Interviewer: The target is a YchJ family protein from Thiomicrorhabdus indica, possibly a single domain of it.

Target sequence: MNQLNNITIKHCPCHSGKSYEQCCRLFHLDFYQAQTAEDLMRSRFTAFAIGSINSENQKFFEQYLLQTWHPKTRPAEMQLDTSIEWINLKIKGRKDGKKRHHKGMVHFSAEFQDKLNPKNTGTLEEMSQFEKDSKGGWLYVEGEVIN

Starting binder sequence: MLQFNNLDDVQEAVRALLAEVLAEHPGASQAEYYKLLKARIREADPGGDPVEAYYAKKFVKEYFRENGISPDAR

Folding the sequences together gives this model.
């Protein structure tokens, strides 16, 4: 079982405006603390962003991504792409996904760049679907690239 | 599981899979090719890397544009 080791970043990569310690780290330690589909989506983006550049915690974040993936769509294994950096996230819309709901959709854009050639960039825009498990935890189901 | 050194490697891998999909399913619509390509990518790289899906959509659209094919035809 992988454990989350010391991470010395100040701002949460999800661009919530909070520190990592006061934002996605809470969800990384216990994903049931994510009250909304958006909270879970932000925590998963941050797992991609940190896990792709922090080799010490890469396995932890790969396991976190699998753990927060709905069983009906979950892949057998997950390996983060360490050739890229995730450099921005903007929430563009939401449907349902509140504490009282059992399903939700989050519309977002995420910027990425080639780690070794940062001028080589792209912006992914996605609509992601989320559902609660039987214990009330939000899980990622699947995403559709729309751009 | 695919391993990439840079974004060019990602693009090359996705283009290779698209070439297979095009050969196996001549005359499919843009939406059908995108769906088939996503499935092929998942077979090759089960982790579902979002960047691969980004290039998959981009390259299917590029194929239809460059060949003058209506994306809505079925």
């Amino acid at each position: 079982m992988n454990q989350l080791n010391n991470i010395t970043i100040k701002h949460c990569p999800c661009h919530s405006g909070k520190s990592y310690e006061q934002c996605c780290r809470l969800f990384h330690l216990d994903f049931y603390q994510a009250q909304t589909a958006e909270d879970l989506m932000r925590s998963r983006f941050t797992a991609f962003a940190i896990g792709s550049i922090n080799s010490e915690n890469q396995k932890f974040f790969e396991q976190y991504l699998l753990q927060t993936w709905h069983p009906k769509t979950r892949p057998a294994e997950m390996q983060l792409d360490t050739s890229i950096e995730w450099i921005n996230l903007k929430i563009k819309g939401r449907k349902d996904g509140k504490k009282r709901h059992h399903k939700g959709m989050v519309h977002f854009s995420a910027e990425f760049q080639d780690k070794l050639n940062p001028k080589n960039t792209g912006t992914l825009e996605e609509m992601s679907q989320f559902e609660k498990d039987s214990k009330g935890g939000w899980l990622y189901v699947e995403g559709e690239v729309i751009n | 599981m695919l391993q990439f050194n840079n974004l060019d490697d990602v693009q090359e891998a996705v283009r290779a899979l698209l070439a297979e999909v095009l050969a196996e399913h001549p005359g499919a619509s843009q939406a059908e090719y995108y769906k088939l390509l996503k499935a092929r990518i998942r077979e090759a790289d089960p982790g579902g890397d979002p960047v691969e899906a980004y290039y998959a959509k981009k390259f299917v659209k590029e194929y239809f544009r460059e060949n003058g094919i209506s994306p809505d035809a079925r």

Designer: Every structure and binding change here is a computational prediction, not a measurement.

Interviewer: The first mutant swaps the binder's Val10 to Arg, Ala53 to Glu and Tyr54 to His. Val10 grazes target Asp81, Ala53 grazes Val145, and Tyr54 rests against Phe112, Thr123 and Leu124. How does it compare with the start?

Designer: It probably outperforms it by far, and becomes the working design. Arg10 forms a salt bridge with target Asp81, Glu53 packs against Val145, and His54 touches Leu124 while hydrogen bonding to Asn147's side chain and backbone. Pairing these polar groups plausibly helps, though the swaps share the credit.

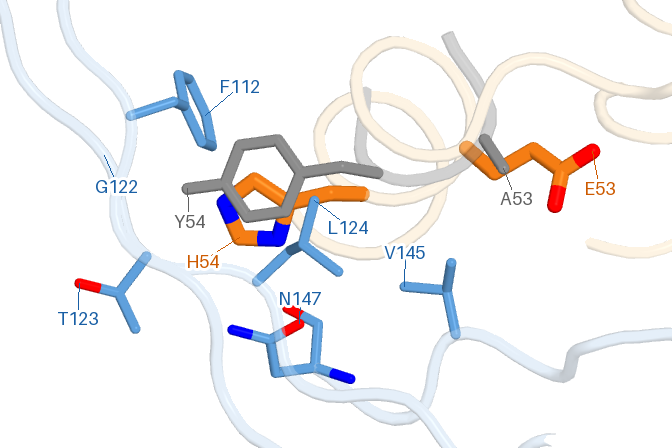
Tyr54 to His and Ala53 to Glu near target Phe112, Leu124, Val145 and Asn147, with old side chains gray, new ones orange and target residues blue. These views use one predicted model apiece and draw its polar contacts as dashes; the text goes by what most predictions agree on, which may be fewer bonds.

Interviewer: Next come Phe4 to His and Leu7 to Ala. Phe4 makes a backbone hydrogen bond with target Ser83. Leu7 lies against Ile84, Phe112, Asp114 and Asn120, with a backbone bond to Asp114. Is affinity enhanced?

Designer: No, predicted affinity is greatly diminished, and the binder sits differently. His4 has no stable contact, and Ala7 meets target Asp81 instead. Alanine may be too small to fill leucine's partly hydrophobic site.

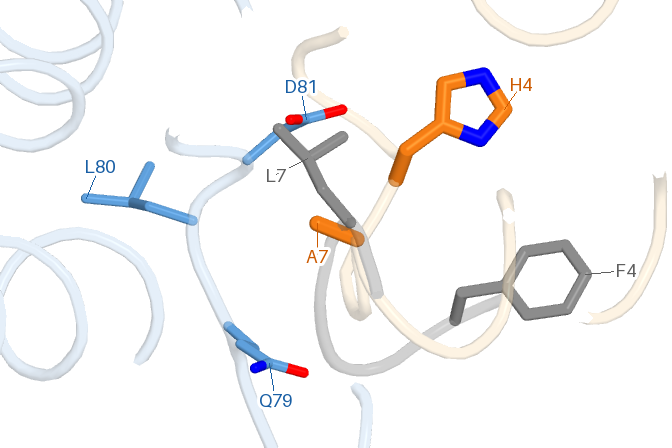
Leu7 to Ala and Phe4 to His near target Gln79, Leu80 and Asp81, with the old binder laid onto the new pose.

Interviewer: Asp8 to Thr and Pro50 to Ile, where Asp8 hydrogen bonds to target Asn120 and Pro50 touches Leu124. Keep or toss?

Designer: Toss; predicted binding worsens sharply. Thr8 keeps the bond and Ile50 adds target Trp86, but the binder's Phe4 and Glu53 lose their contacts. Proline may suit the start of the third helix, with its replacement shifting the fit.

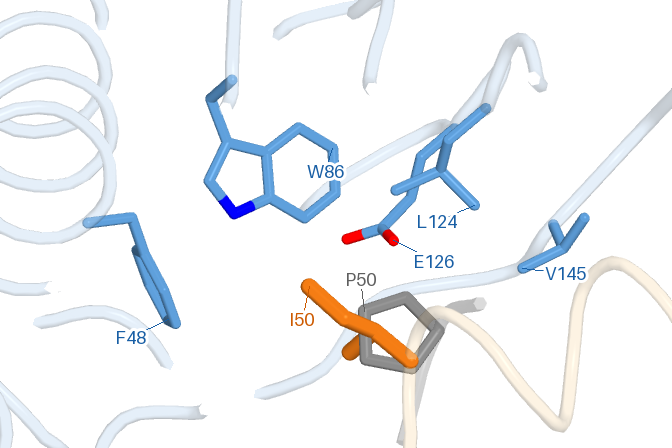
Pro50 to Ile near target Trp86, Leu124 and Val145.

Interviewer: Gly47, which brushes target Trp69 and Pro75, goes to Ala, and Glu52, with no regular partner, goes to Leu. Does that reduce binding?

Designer: No, it increases predicted binding, so both swaps join the working design. Ala47 packs against target Pro75, and Arg10 now also hydrogen bonds to Ser83 and touches Ile84. The added methyl may fill a small gap. Leu52 stays off the target, but could contribute by stabilizing its helix.

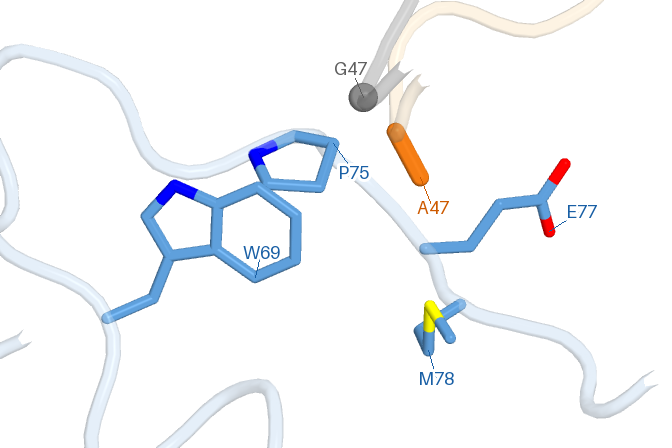
Gly47 to Ala near target Trp69, Pro75 and Met78.

Interviewer: How would Met1 to Val and Leu7 to Arg change engagement? Met1 lies along target Glu77 and Gln79, and Leu7 occupies its site by Ile84 and Phe112.

Designer: Predicted engagement weakens greatly, and the binder cannot be placed with confidence. That leaves no contacts to interpret, though a long, charged arginine seems ill suited to those hydrophobic neighbors.

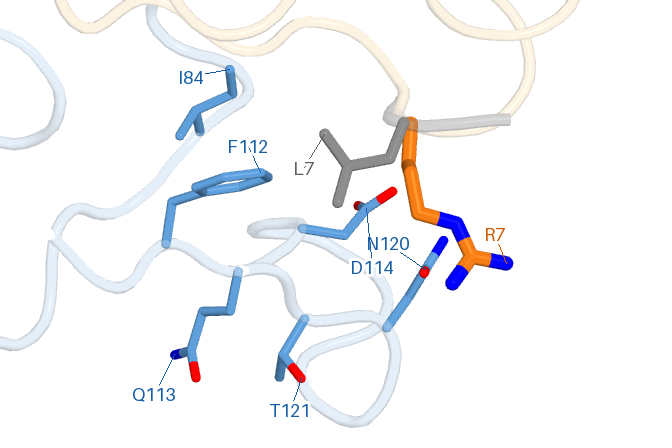
Leu7 to Arg near target Ile84, Phe112 and Asp114, with the mutant laid onto the earlier pose.

Interviewer: Is binding diminished with Arg10 to Ala and Glu53 to Tyr? Arg10 engages target Asp81, Ser83 and Ile84, and Glu53 rests on Val145.

Designer: Yes, heavily, in the prediction. Ala10 loses all those partners and Tyr53 only skims target Val145. A methyl group offers neither arginine's charge nor its hydrogen bonds, which probably explains part of the drop.

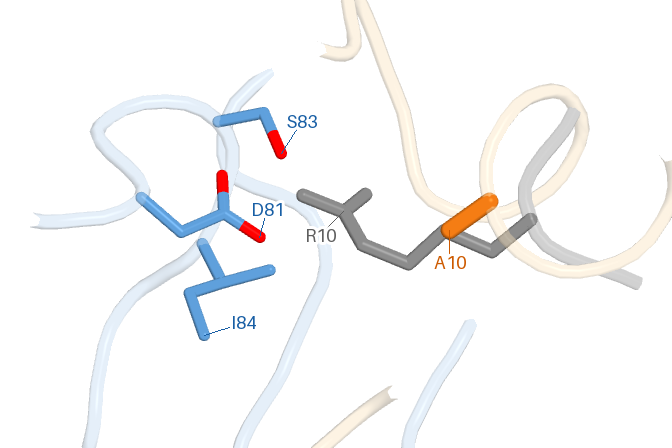
Arg10 to Ala near target Asp81, Ser83 and Ile84.

Interviewer: How do Phe4 to Trp and Asp8 to Asn compare with the working design? The old residues hydrogen bond to target Ser83 and Asn120, respectively.

Designer: The mutant probably underperforms it badly. Asn8 keeps its bond, while Trp4 only grazes target Asp81 and Ser83. The larger ring may displace the backbone that made the Ser83 bond, although losing Asp8's charge could matter too.

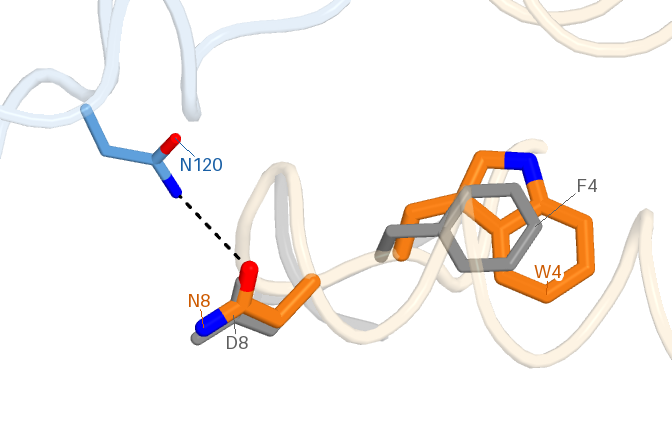
Phe4 to Trp and Asp8 to Asn near target Asn120.

Interviewer: Do Tyr34 to Asn and Ala47 to Ile enhance affinity? Tyr34 lightly touches target Glu144 and Val145, and Ala47 sits against Pro75.

Designer: No, predicted affinity falls. Asn34 has no lasting contact, Ile47 moves to target Met78, and the salt bridge from binder Lys38 to target Glu144 disappears. Isoleucine may be too bulky for alanine's spot, or Tyr34 may help position Lys38.

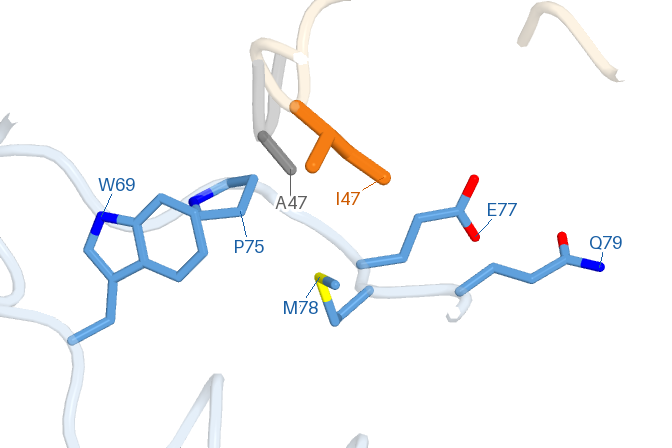
Ala47 to Ile near target Trp69, Pro75 and Met78.

Interviewer: Phe4 to Leu and Arg10 to Leu, where both old residues bond to target Ser83 and Arg10 also pairs with Asp81. Keep or toss?

Designer: Toss; computed binding is far poorer. Both leucines make only glancing contact, and binder Asp8 loses target Asn120. Hydrophobic bulk seems a poor substitute beside an aspartate and a serine.

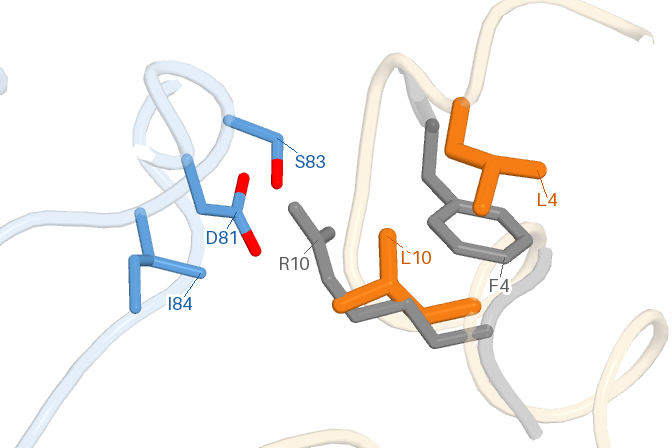
Arg10 to Leu and Phe4 to Leu near target Asp81, Ser83 and Ile84.

Interviewer: Do Arg10 to Asp and Lys57 to Phe reduce binding? Arg10 has its bridge to target Asp81, and Lys57 lies against Ile146 and Asn147.

Designer: Yes, predicted binding drops steeply, with no trustworthy placement. Asp10 would bring negative charge toward target Asp81, so repulsion is plausible. The phenylalanine's share is unknown.

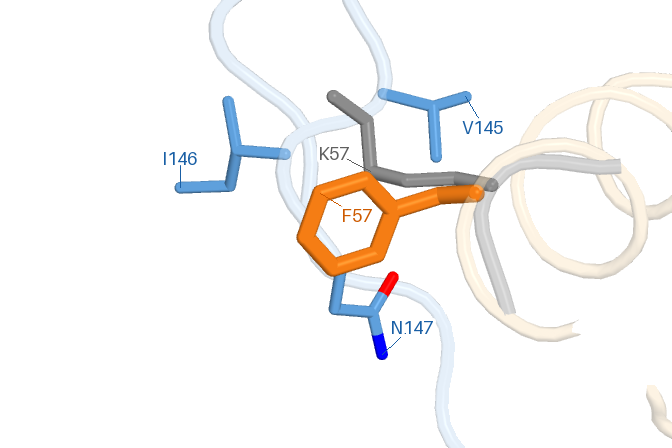
Lys57 to Phe near target Val145, Ile146 and Asn147, with the mutant laid onto the earlier pose.

Interviewer: How would Lys38 to Leu and Glu53 to Ala change engagement? Lys38 pairs with target Glu144, and Glu53 touches Val145.

Designer: They weaken predicted engagement. Ala53 still touches target Val145, but Leu38 has no partner, and binder Asp8 lets go of Asn120. Losing the salt bridge is a likely contributor.

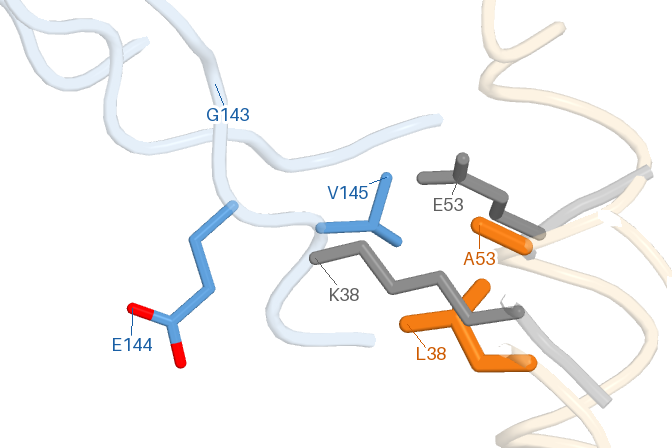
Glu53 to Ala and Lys38 to Leu near target Gly143, Glu144 and Val145.

Interviewer: Now Leu2 to Ile, Arg10 to Val and Glu53 to Ala. Leu2 has no regular contact, Arg10 holds target Asp81, Ser83 and Ile84, and Glu53 meets Val145. Is binding diminished?

Designer: Yes, it is predicted to be much weaker. Ile2 stays free and Ala53 keeps its contact, but Val10 reaches nothing, and the binder's Phe4 and Asp8 lose their hydrogen bonds. Arginine may help hold that whole stretch against the target.

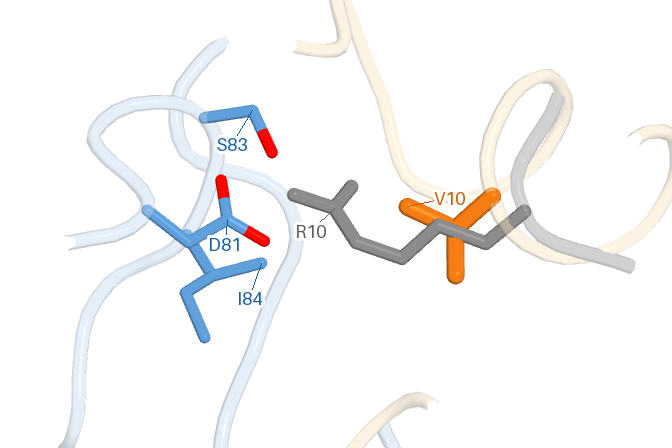
Arg10 to Val near target Asp81, Ser83 and Ile84.

Interviewer: How does Leu2 to Ile with Glu66 to Ala compare? Neither old residue consistently touches the target.

Designer: It probably matches the working design, which stays as it is. Neither new residue makes contact, which likely explains the tolerance. It also suggests that Ile2 is not the main trouble in the previous mutant.

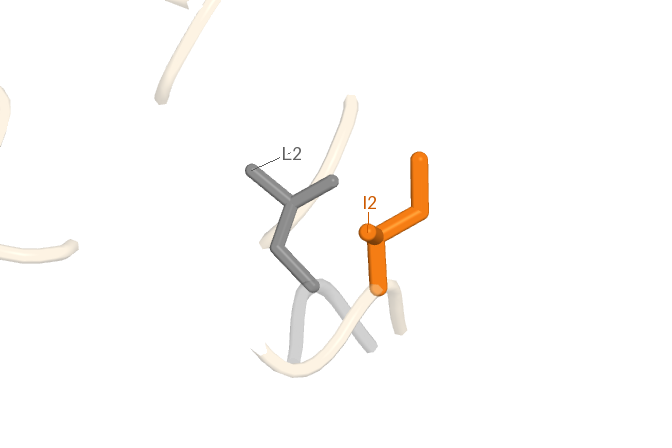
Leu2 to Ile, with no target residue near enough to draw.

Interviewer: Is affinity enhanced by Gln3 to Asn and Lys38 to Arg? Gln3 skims target Gln79, and Lys38 bridges to Glu144.

Designer: No, predicted affinity is comparable, so neither is carried forward. Asn3 drifts clear, and Arg38 gives up the bridge, just brushing target Gly143. Binder Arg42 gains a hydrogen bond to that glycine's backbone, perhaps compensating. The bridge therefore looks replaceable.

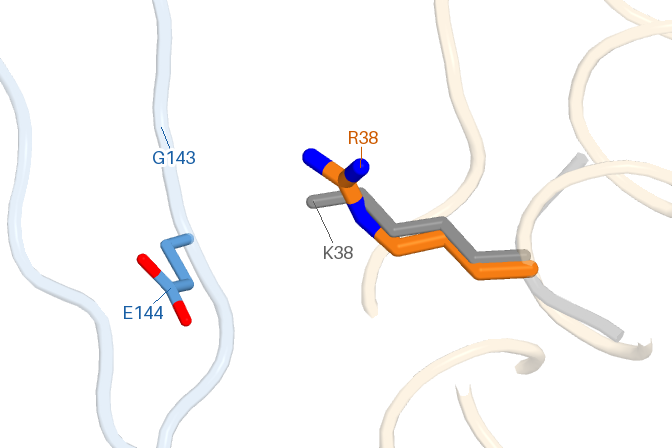
Lys38 to Arg near target Gly143 and Glu144.

Interviewer: Pro50 to Phe and His54 to Asn, where Pro50 touches target Leu124 and His54 bonds to Asn147. Keep or toss?

Designer: Toss; modelled binding worsens. Phe50 reaches target Glu126, Gly143 and Val145, while Asn54 bonds to Thr123's backbone and touches Leu124 and Val145. These new contacts apparently fail to make up for losing the proline and histidine's hold on Asn147.

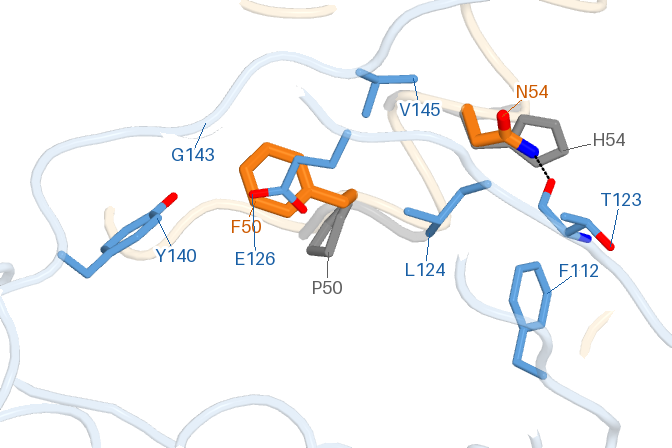
His54 to Asn and Pro50 to Phe near target Thr123, Leu124, Glu126 and Val145.

Interviewer: Do Arg10 to Met, Ala47 to Ser and Glu53 to Asp reduce binding? The old residues contact the target's Asp81 patch, Pro75 and Val145, respectively.

Designer: Yes, they reduce predicted binding. Ser47 and Asp53 keep those partners, with Ser47 adding target Met78, but Met10 only grazes Asp81 and Ser83. Methionine has length without charge, so the missing salt bridge is again a suspect.

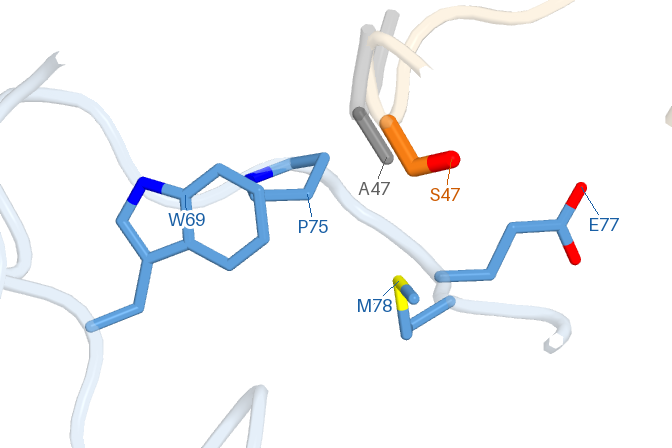
Ala47 to Ser near target Trp69, Pro75 and Met78.

Interviewer: How would Asn5 to Thr, Arg10 to Leu and Val51 to Glu change engagement? Asn5 brushes target Ser83 and Leu116, Arg10 pairs with Asp81, and Val51 nestles against Ile84, Trp86 and Phe112.

Designer: Predicted engagement weakens drastically, and no reliable pose emerges. Besides losing the arginine, this mutant would put a charge into a hydrophobic patch, which is usually costly.

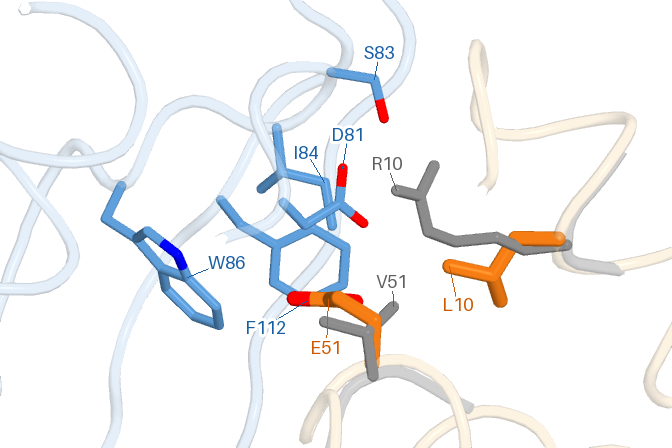
Val51 to Glu and Arg10 to Leu near target Asp81, Ile84, Trp86 and Phe112, with the mutant laid onto the earlier pose.

Interviewer: Is binding diminished with Asp8 to Glu, Glu53 to Tyr and Tyr55 to Phe? Asp8 bonds to target Asn120, Glu53 touches Val145, and Tyr55 grazes Phe112.

Designer: Yes, predicted binding is greatly diminished. Tyr53 still meets target Val145, but Glu8 and Phe55 have no stable partners. Glutamate's extra length may spoil the Asn120 bond, though these modest contact changes don't fully explain so large a drop.

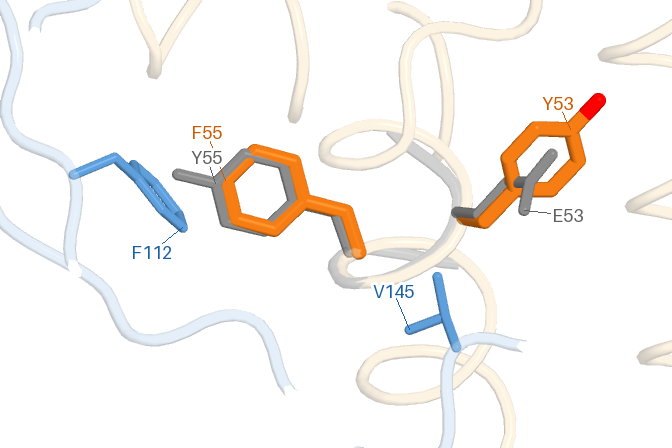
Glu53 to Tyr and Tyr55 to Phe near target Phe112 and Val145.

Interviewer: How does Gly48 to Phe with His54 to Lys compare? Gly48 has no regular contact, and His54 bonds to both the side chain and backbone of target Asn147.

Designer: It probably falls far short of the working design. The new phenylalanine reaches the target's own Phe48, Trp69 and Met78, while Lys54 touches Leu124 and keeps only the backbone bond to Asn147. The binder's Asp8, Lys38 and Ala47 lose their partners, so the added ring may push it out of position.

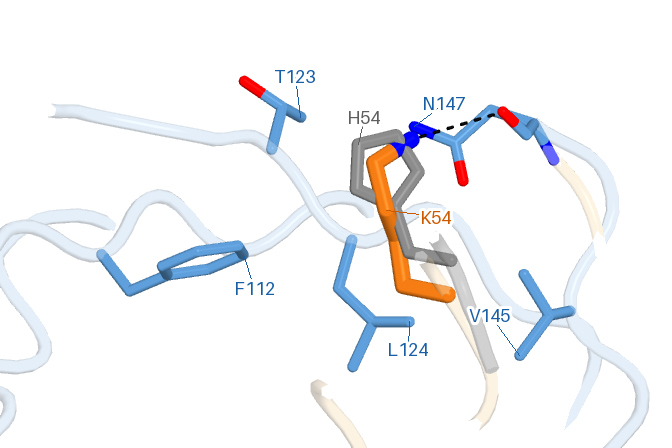
His54 to Lys near target Phe112, Leu124 and Asn147.

Interviewer: Which design is best overall?

Designer: The working design, carrying Val10 to Arg, Gly47 to Ala, Glu52 to Leu, Ala53 to Glu and Tyr54 to His. It is predicted to bind far better than the start, with a confidently modelled interface.

Final sequence: MLQFNNLDDRQEAVRALLAEVLAEHPGASQAEYYKLLKARIREADPAGDPVLEHYAKKFVKEYFRENGISPDAR

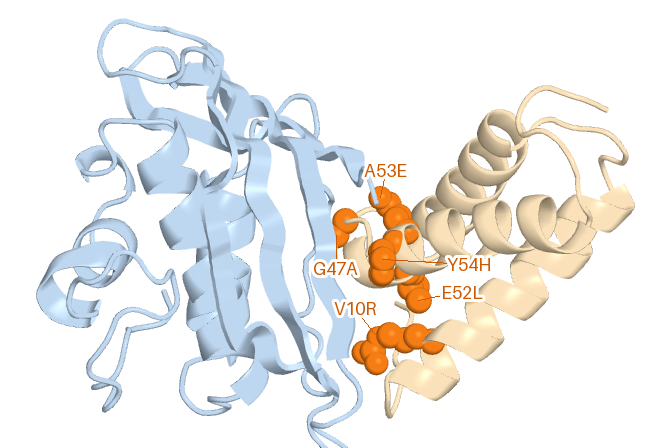
The whole final complex, with the target pale blue, the binder pale orange and side chains that differ from the start as orange spheres.

Interviewer: What does this target want from a binder?

Designer: The predictions favor a hydrophobic center ringed by specific polar contacts, though every mutant combines swaps, so individual roles are inferred. In the center, binder Leu7 and Val51 cover target Ile84 and Phe112, with Val51 also on Trp86. Around it, they favor a long, positive Arg10 for target Asp81 and Ser83, and a His54 that can hydrogen bond to Asn147. Every mutant that gives up either residue fares worse.

Supporting binder positions favor Phe4 by target Ser83, Asp8 by Asn120, a small Ala47 against Pro75, Pro50 against Leu124 and Glu53 against Val145. Positive charge at binder position 38, near target Glu144, seems useful, while positions 2 and 66 look tolerant.

The predictions argue against charge at binder positions 7 and 51, shrinking Leu7, neutral or acidic residues at 10, and bulk at 47, 48 or 50, where new contacts come at the expense of existing ones.